User: The target is a Fido domain-containing protein from Vibrio.

Target sequence: MISLSIDDVVTIHDSILETERGAAGYHGDDRLGGALGRIDNQIQYNGLDDVFDIAAWYVEAIAMGHCFADANKRTALASALTFLEWNDISIEEDERLASVVEDLVKRNIDRNDLADVFSSLSIL

Starting antibody Fv: VH: QVQLVQSGAEVKKPGASVKVSCKASGYIITIYSINWMRQAPGQGLEWMGWIYPFFDKTKYADKFQGRVTFTLDTSISTAYMELSRLRSDDTAVYYCARFTFRTLSVTYWGQGTLVTVSS VL: DVVMTQSPLSLPVTLGQPASISCRSSQSLLGSDGKNTLHWYLQKPGQSPQLLIYKVSNRDSGVPDRFSGSGSGTDFTLKISRVEAEDVGVYYCMQYQNQRITFGQGTKLEIK

Structure prediction before any mutation:
């Protein structure tokens, strides 16, 4: 299983801002490193091994962790899809996924709901 | 709490149609598929198909293709199953159930709706 | 379509004794990921079906550990180590492949 690094997420974020408008800014390795470290701990110690669950953990951590000045939700989604791709699950980005990430940030849905949406997209 | 509540029992004559409702609460109805099953008296479970609102997709079991239609009204969080050209062997309890893609199983079931088709 | 065949169809059991239910599929349920999408449901009298075991051997939340599942490919088994009165009902195996679902015929478990 191939996990995301700090540099991977920052690269994705910066790539988004090259093609879309938004304020540049990164709040440092401590926030993002802490968020990614918690995911790694879940994988290592708490039996987190489902790639769709892990992808949803990335979305929550990045979208709600305030790691960047802008594009946190877009970075979160792109990072999760990149993780899935690196682990042999190809999902095309779909604007309806942005609405689901918004619902997660608003706490209208939880990580399990998002993981299920990702899973559905891999088989339909 | 996730809950699926179905419409009440119906009695129909052969050749009619029936529309069973399934109201969802406790989750956002558009992000999960709803599967429909039926169970004739004293018989086993039979899958009829599913609707997945997220992608606006449906799938029907071959046996029911052309006779069954699944629809959704998101404004009232309600799924519908309509079965046309009813015959006596369509007498059954009809169930809706929410599908969980990560387990590939149906997990939450409605209480069932008895549809009786008799002349 | 995948045909699911259960045996026995009727299973009278003495309270406290073990029970075993077989489910056979007409084609392999083994996916490319090495996992089988075969589930077990219990329909208690007058109730809707409820999930017991998903993907062969995983107990759903709140299912007692006296229930266990095993098998691979085309042959699957549900075991109850000690039957209790609350276990009465009809047991169904269910498969998922190619966006389609098929149920077994059901096994009626009764206390004799």
């Amino acid at each position: 299983m191939i996990s995301l690094s700090i540099d991977d997420v920052v690269t994705i974020h910066d790539s988004i801002l090259e093609t879309e408008r938004g304020a540049a800014g990164y709040h440092g390795d401590d926030r993002l490193g802490g968020a990614l470290g918690r995911i790694d701990n879940q994988i290592q110690y708490n039996g987190l091994d489902d790639v769709f669950d892990i992808a949803a953990w990335y979305v929550e951590a990045i979208a709600m962790g305030h790691c960047f000045a802008d594009a946190n939700k877009r970075t979160a989604l792109a990072s999760a899809l990149t993780f899935l791709e690196w682990n042999d699950i190809s999902i095309e980005e779909d604007e309806r996924l942005a609405s689901v990430v918004e619902d997660l940030v608003k706490r209208n849905i939880d990580r399990n709901d998002l993981a299920d949406v990702f899973s559905s997209l891999s088989i339909l | 709490q996730v809950q699926l509540v179905q419409s009440g029992a119906e009695v129909k004559k052969p050749g009619a149609s029936v529309k069973v409702s399934c109201k969802a609460s406790g989750y956002i109805i558009t992000i999960y598929s709803i599967n429909w099953m039926r169970q004739a008296p004293g018989q086993g479970l039979e899958w009829m198909g599913w609707i997945y609102p997220f992608f606006d997709k449906t799938k029907y079991a071959d046996k029911f293709q052309g006779r069954v239609t699944f629809t959704l009204d998101t404004s009232i969080s309600t799924a519908y199953m309509e079965l046309s050209r009813l015959r006596s062997d369509d007498t059954a309890v009809y169930y809706c159930a929410r599908f969980t893609f990560r387990t590939l199983s149906v997990t939450y079931w409605g209480q069932g709706t008895l549809v009786t088709v008799s002349s | 379509d995948v045909v699911m065949t259960q045996s026995p169809l009727s299973l009278p059991v003495t309270l406290g004794q073990p029970a075993s239910i077989s489910c056979r599929s007409s084609q392999s349920l083994l996916g490319s990921d090495g996992k089988n999408t075969l589930h077990w449901y219990l329909q208690k009298p007058g109730q809707s079906p409820q999930l017991l075991i998903y993907k062969v051997s995983n107990r759903d939340s709140g299912v007692p550990d006296r229930f266990s599942g095993s098998g691979s490919g085309t042959d699957f088994t549900l075991k109850i180590s000690r039957v209790e009165a609350e276990d009465v009902g009809v047991y169904y195996c269910m498969q998922y492949q190619n966006q389609r679902i098929t149920f077994g015929q059901g096994t009626k478990l009764e206390i004799k």

Expert: All structures and binding effects discussed here are computed predictions, not laboratory measurements.

User: I number each chain sequentially, marking the binder's heavy and light chains H: and L: and leaving target residues unprefixed. After H:F101W and L:D60F, does the binder hold the target more or less tightly?

Expert: Apparently neither; predicted binding looks unchanged. In CDR-H3, tryptophan keeps phenylalanine's backbone hydrogen bonds to D116 and S119 and covers the same patch, out to I123 and L124. The larger ring finds no new partner, and H:W50 loses contact with L124. Position L:60 stays off the interface.

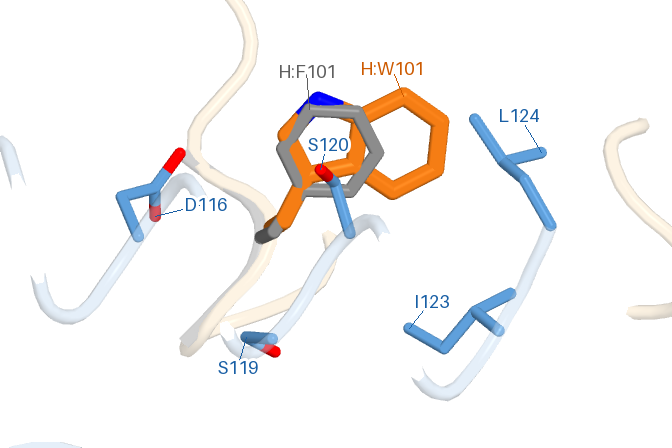
H:F101W beside D116, S119, S120, I123 and L124, with the old side chain gray, the new one orange and target residues blue. Each close-up shows one of several predicted models, with close polar atoms joined by dashes; some don't hold up in repeat predictions, and the text doesn't count them.

User: What affinity change is expected for the candidate with H:Y52D, H:T100S and L:Y96H?

Expert: A predicted decrease. In CDR-H2, H:Y52 hydrogen-bonds to S120 and rests against L124, whereas aspartate only grazes L124. H:S100 gains a hydrogen bond to D116, but H:F101 loses its backbone bond to S119, and a faint contact between L:96 and I123 disappears. A carboxylate may be a poor neighbor for leucine, though the three swaps cannot be separated.

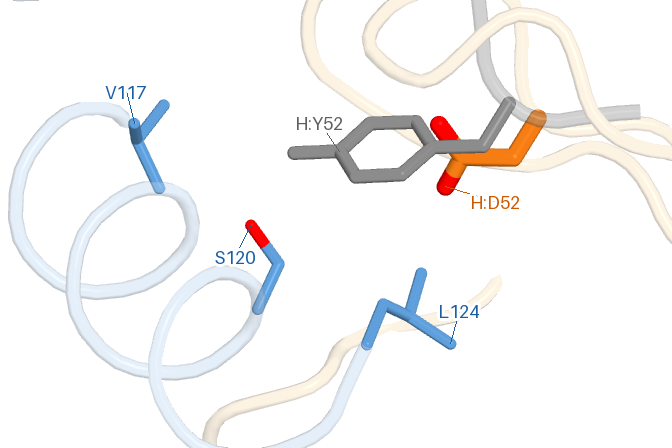
H:Y52D with target residues V117, S120 and L124.

User: Evaluate H:I28M with H:F101Y against the template, meaning the best design so far.

Expert: This candidate probably matches the template in predicted binding. Methionine in CDR-H1 retains N108 and I109 and also reaches D103. Tyrosine preserves the backbone bonds at H:101 but gives up packing against D116 and I123. The gains and losses may offset each other, and the starting design remains the template.

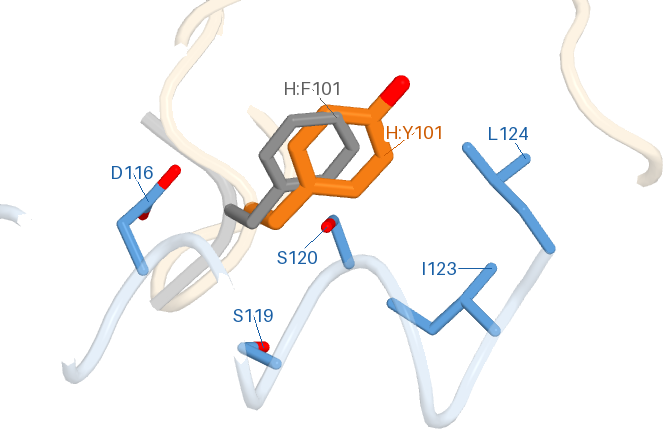
H:F101Y among target residues D116, S119, S120, I123 and L124.

User: Can you tell me whether H:F99H with H:F101T damages the interface?

Expert: Yes, predicted binding suffers badly. No reliable bound arrangement emerges, so the new contacts are unknown. In the template, H:F99 only brushes D116, while H:F101 lies across five target residues. Threonine is plausibly too small to cover that surface, although replacing H:F99 could also disturb the loop.

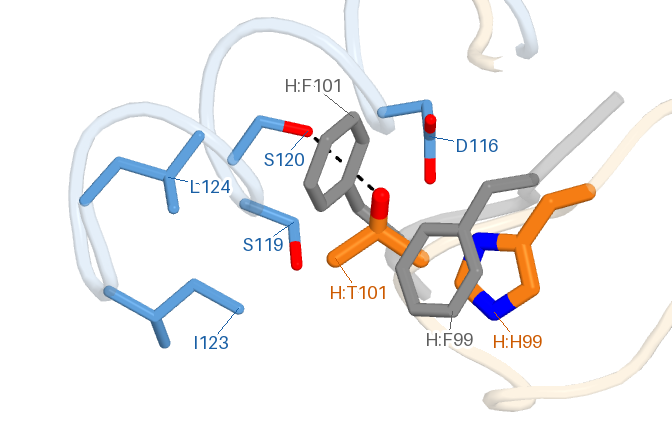
H:F101T and H:F99H with target residues D116, S119, S120, I123 and L124.

User: What do H:T100S and H:R102E do to binding?

Expert: They are predicted to weaken it sharply, leaving the binder's placement uncertain. H:T100 has little contact with the target, but H:R102 forms a salt bridge with D53 and lies against A115 and D116. Glutamate would put a negative charge near two aspartates, so repulsion is a reasonable inference.

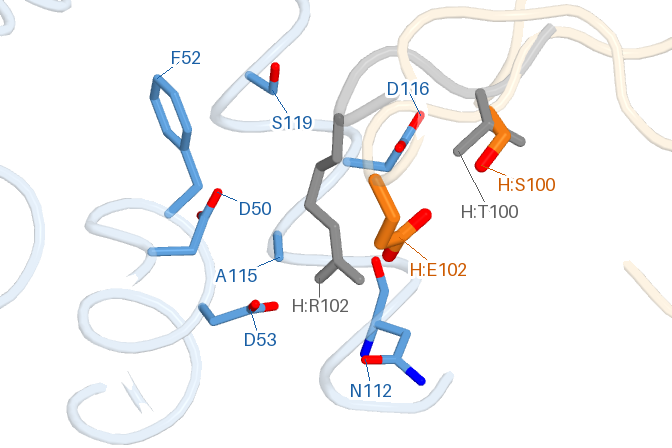
H:R102E and H:T100S laid onto the template's pose, near target residues D50, D53, A115 and D116.

User: With H:Y52F and H:R102Q, is binding tighter or looser?

Expert: Tighter, the predictions suggest, and this candidate becomes the template. Glutamine trades the D53 salt bridge for hydrogen bonds to both D50 and D53, while keeping the contacts with A115 and D116. A neutral amide thus appears to suit this acidic patch. Phenylalanine at H:52 loses the hydroxyl's bond to S120 but still sits against S120 and L124, and nearby H:F55 shifts from R96 to S120. Either swap could supply the gain.

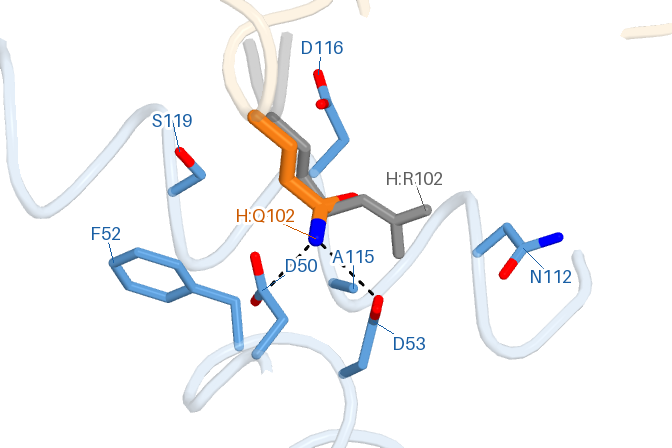
H:R102Q with target residues D50, D53, A115 and D116.

User: How is affinity expected to change with H:F52N, H:T100K and L:V56A?

Expert: It is expected to rise, and all three swaps enter the template. The contacts do not really explain why. Asparagine keeps L124 but loses S120, lysine only skims D116 as threonine does, and L:56 has no stable target contact either way. Elsewhere, H:F101 gains packing against D116 while H:L104 leaves I123. Lysine's charge might complement the acidic surface, but that is conjecture.

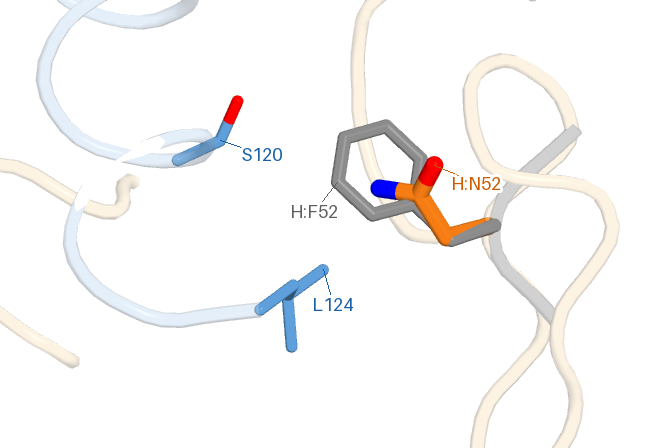
H:F52N beside target residues S120 and L124.

User: How does a candidate with H:Y32R and H:F55V compare with this template?

Expert: It probably underperforms in modelled binding. In CDR-H1, arginine replaces tyrosine's hydrogen bond to D113 with salt bridges to D113 and D116 and a bond to the N112 backbone. Valine, however, gives up the packing of H:F55 against S120, L121 and L124. H:W50, H:N52 and L:Q99 also lose L124, so the lost hydrophobic cover may outweigh the new charge pairs.

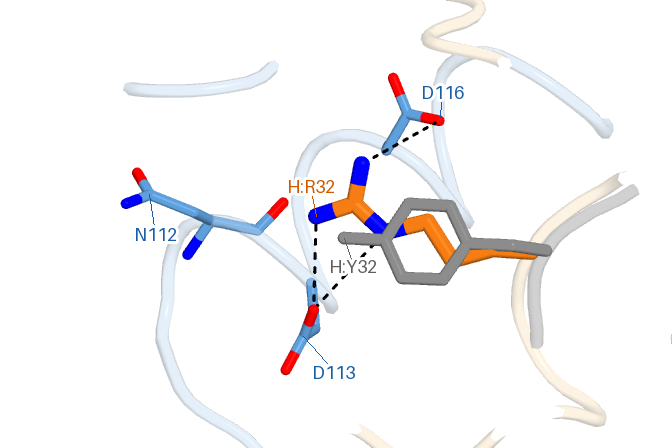
H:Y32R with target residues N112, D113 and D116.

User: Do H:F99T and H:F101H harm the interface?

Expert: Yes, computed binding falls steeply. H:99 still only brushes D116. Histidine keeps the backbone bonds at H:101 and adds a hydrogen bond to D116, but no longer covers I123 or L124. H:W50, H:N52 and L:Q99 lose L124 too. New polar links, from H:N52 to S120 and H:D56 to R96, apparently cannot make up for uncovering these nonpolar side chains.

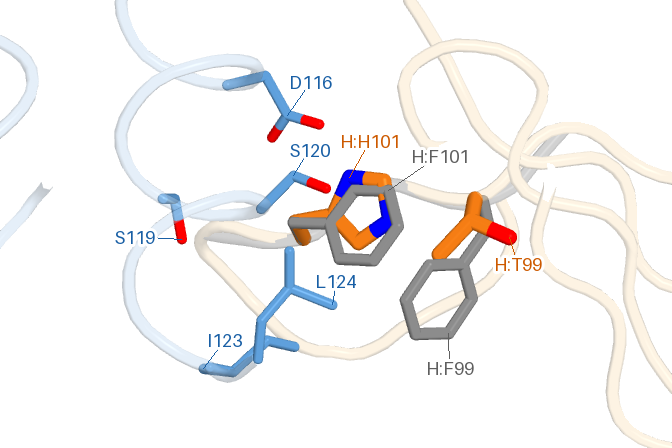
H:F101H and H:F99T near target residues D116, S119, S120, I123 and L124.

User: What is the effect of H:N52F together with H:P53L?

Expert: They strengthen predicted binding, and both join the template. The restored ring at H:52 touches S120 as well as L124. H:F54 gains L121, although H:W50 loses L124 and H:F101 loses its packing against D116. Neither proline nor leucine at H:53 holds a target contact. Removing proline may let CDR-H2 settle differently, but its contribution cannot be separated from the ring's.

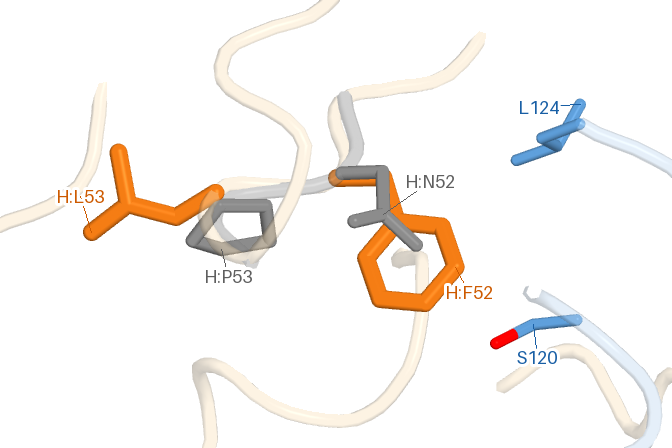
H:N52F and H:P53L with target residues S120 and L124.

User: After H:Y32K and H:F54L, does the binder bind more or less avidly?

Expert: Far less avidly, according to the prediction. H:F54 nestles against R96, V100, V117 and L121; leucine keeps the backbone bond to R96 but loses V100 and L121. Lysine makes a salt bridge with D113, yet lacks tyrosine's packing against D113 and D116. Both swaps remove a broad aromatic surface, which may account for the drop.

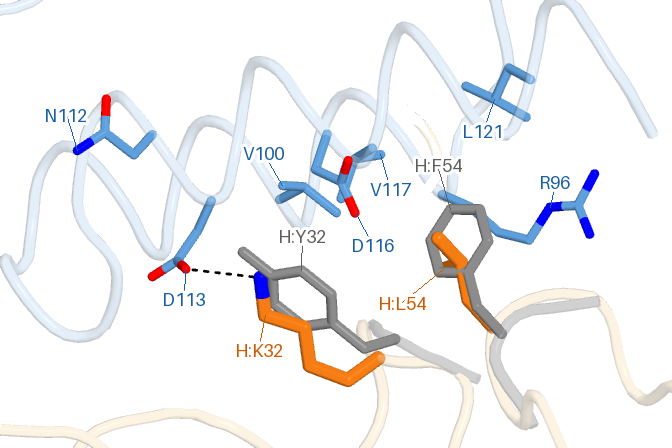
H:F54L and H:Y32K with target residues R96, V100, D113, D116, V117 and L121.

User: What is the expected affinity change for H:K100Q with H:F101W?

Expert: A computed decrease, with no clear cause in the contacts. Glutamine grazes D116 just as lysine does, and tryptophan keeps all of phenylalanine's contacts while adding packing against D116. Since H:F101W appears tolerated in the first candidate, the lost positive charge is a suspect, though the surrounding sequence now differs.

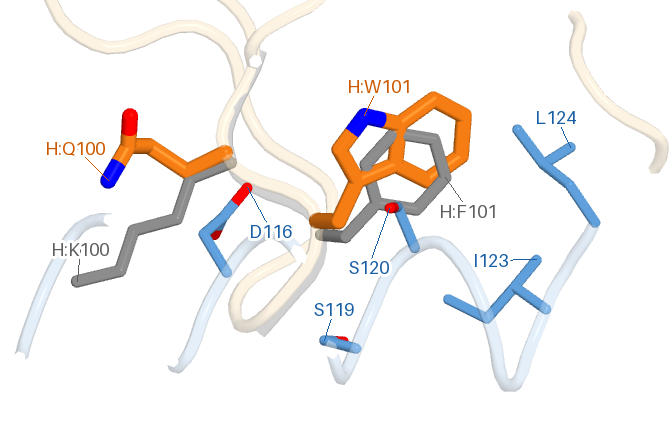
H:F101W and H:K100Q beside target residues D116, S119, S120, I123 and L124.

User: Assess H:I28Q, H:F55D and H:K57Y against the template.

Expert: This candidate is predicted to fall far short, with no dependable binding geometry. In the template, H:I28 meets N108 and I109, H:F55 covers S120, L121 and L124, and H:K57 scarcely reaches L124. Burying aspartate against two leucines would be costly, making H:F55D a plausible but unproven cause.

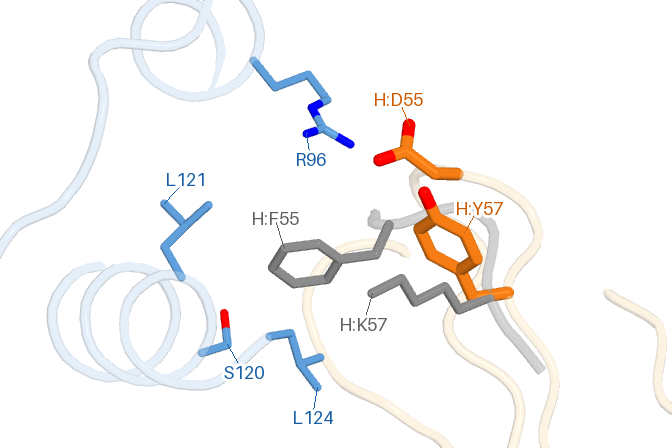
H:F55D and H:K57Y laid onto the template's pose, with target residues R96, S120, L121 and L124.

User: Would H:I28V with H:F55Y damage the interface?

Expert: No, predicted binding holds, and the template stays as it is. The shorter valine keeps I109 but loses N108. Tyrosine preserves the ring contacts at H:55 and adds hydrogen bonds to S120 and the L121 backbone, while H:F54 loses L121. There seems to be room for a hydroxyl here, although the pair brings no net gain.

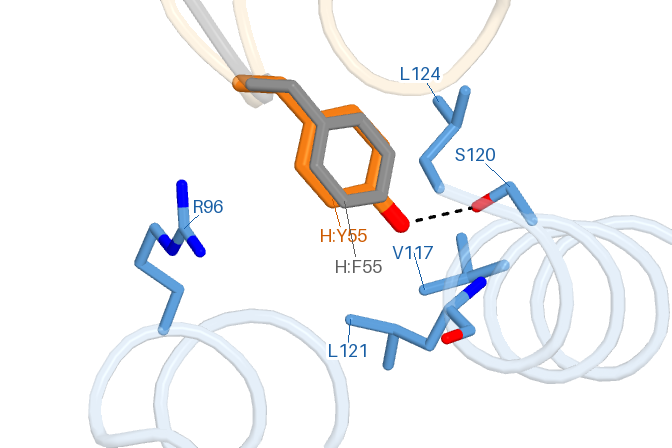
H:F55Y among target residues R96, V117, S120, L121 and L124.

User: What happens to binding with H:Y32K, H:F52I and H:Q102N?

Expert: It weakens greatly in the prediction, and the complex is too uncertain to read contacts from. The swaps remove one ring from D113 and D116 and another from S120 and L124. Asparagine is also one carbon shorter than glutamine and may struggle to reach D50 and D53. Any of these could contribute.

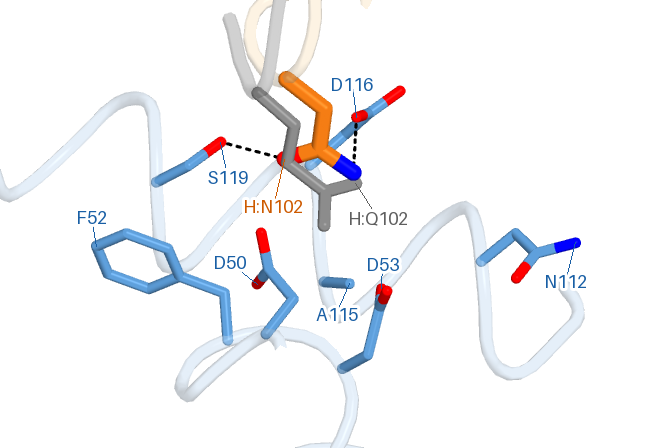
H:Q102N near target residues D50, D53, A115 and D116.

User: Is the target held more or less tightly after H:F54V, H:F55L and L:Q99L?

Expert: Much less tightly, as modelled. Valine retains the backbone bond to R96 but none of the packing of H:F54 against R96, V100, V117 and L121. H:L55 loses S120 but keeps L121 and L124 and adds a backbone bond to R96, while L:99 touches L124 either way. Despite a few added contacts elsewhere, the vacated patch at H:54 looks like the main cost.

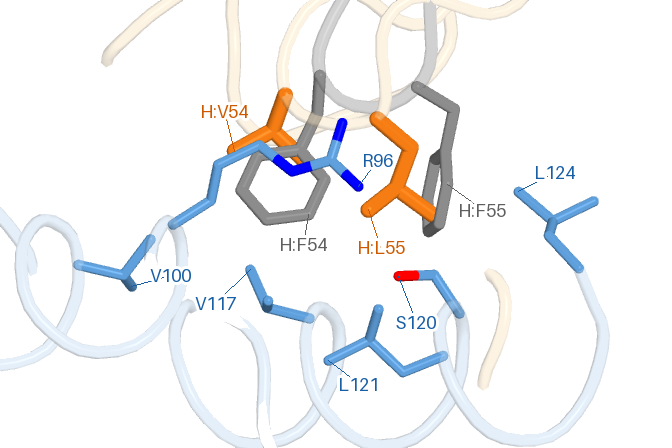
H:F55L and H:F54V with target residues R96, V100, V117, S120, L121 and L124.

User: What change in affinity should I expect from H:I31D and H:F52T?

Expert: A large predicted decrease, with no trustworthy bound structure. H:I31 rests against D113 and V117, so aspartate would face a like charge and a nonpolar side chain. Threonine also removes the ring beside S120 and L124. An earlier template accommodates asparagine at H:52, which points tentatively toward H:I31D.

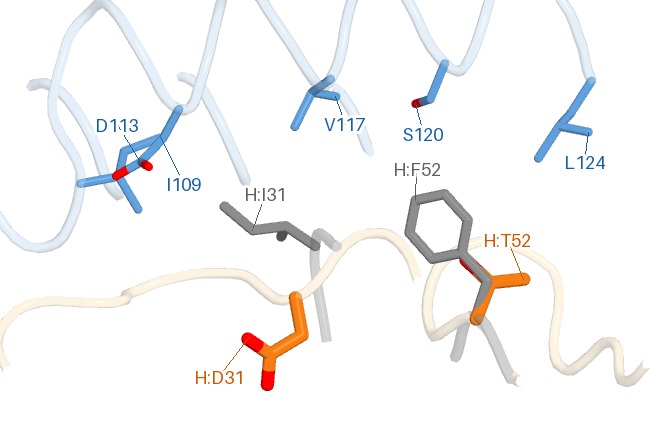
H:I31D and H:F52T laid onto the template's pose, near target residues I109, D113, V117, S120 and L124.

User: Which design is best overall?

Expert: The template carrying H:Y52F, H:P53L, H:T100K, H:R102Q and L:V56A. It is predicted to bind far better than the starting design, with a confidently modelled interface.

Final sequence: VH: QVQLVQSGAEVKKPGASVKVSCKASGYIITIYSINWMRQAPGQGLEWMGWIFLFFDKTKYADKFQGRVTFTLDTSISTAYMELSRLRSDDTAVYYCARFKFQTLSVTYWGQGTLVTVSS VL: DVVMTQSPLSLPVTLGQPASISCRSSQSLLGSDGKNTLHWYLQKPGQSPQLLIYKASNRDSGVPDRFSGSGSGTDFTLKISRVEAEDVGVYYCMQYQNQRITFGQGTKLEIK

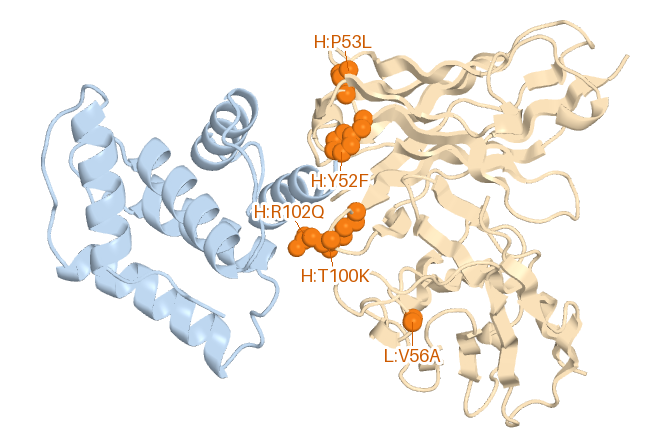
The final complex, with the target pale blue, the binder pale orange and side chains that differ from the start as orange spheres.

User: What does this target want from a binder?

Expert: The predictions favor aromatic cover for its hydrophobic surface: H:F54 against V100, V117 and L121, H:F55 against L121 and L124, and H:F101 against I123 and L124, with backbone bonds to D116 and S119. Tyrosine appears acceptable at H:55 and H:101. H:F52 and L:Q99 help surround L124, although a ring at H:52 is not essential.

On the acidic side, they favor H:Y32 at D113, glutamine at H:102 bridging D50 and D53, and possibly lysine at H:100. Nonpolar side chains at H:28 and H:31 meet I109 and V117.

They argue against acidic residues at H:31, H:52, H:55 and H:102, and against replacing the large rings at H:32, H:54, H:55 and H:101 with smaller or charged side chains, even when new salt bridges form. Every candidate combines swaps, so each single-position preference remains an inference.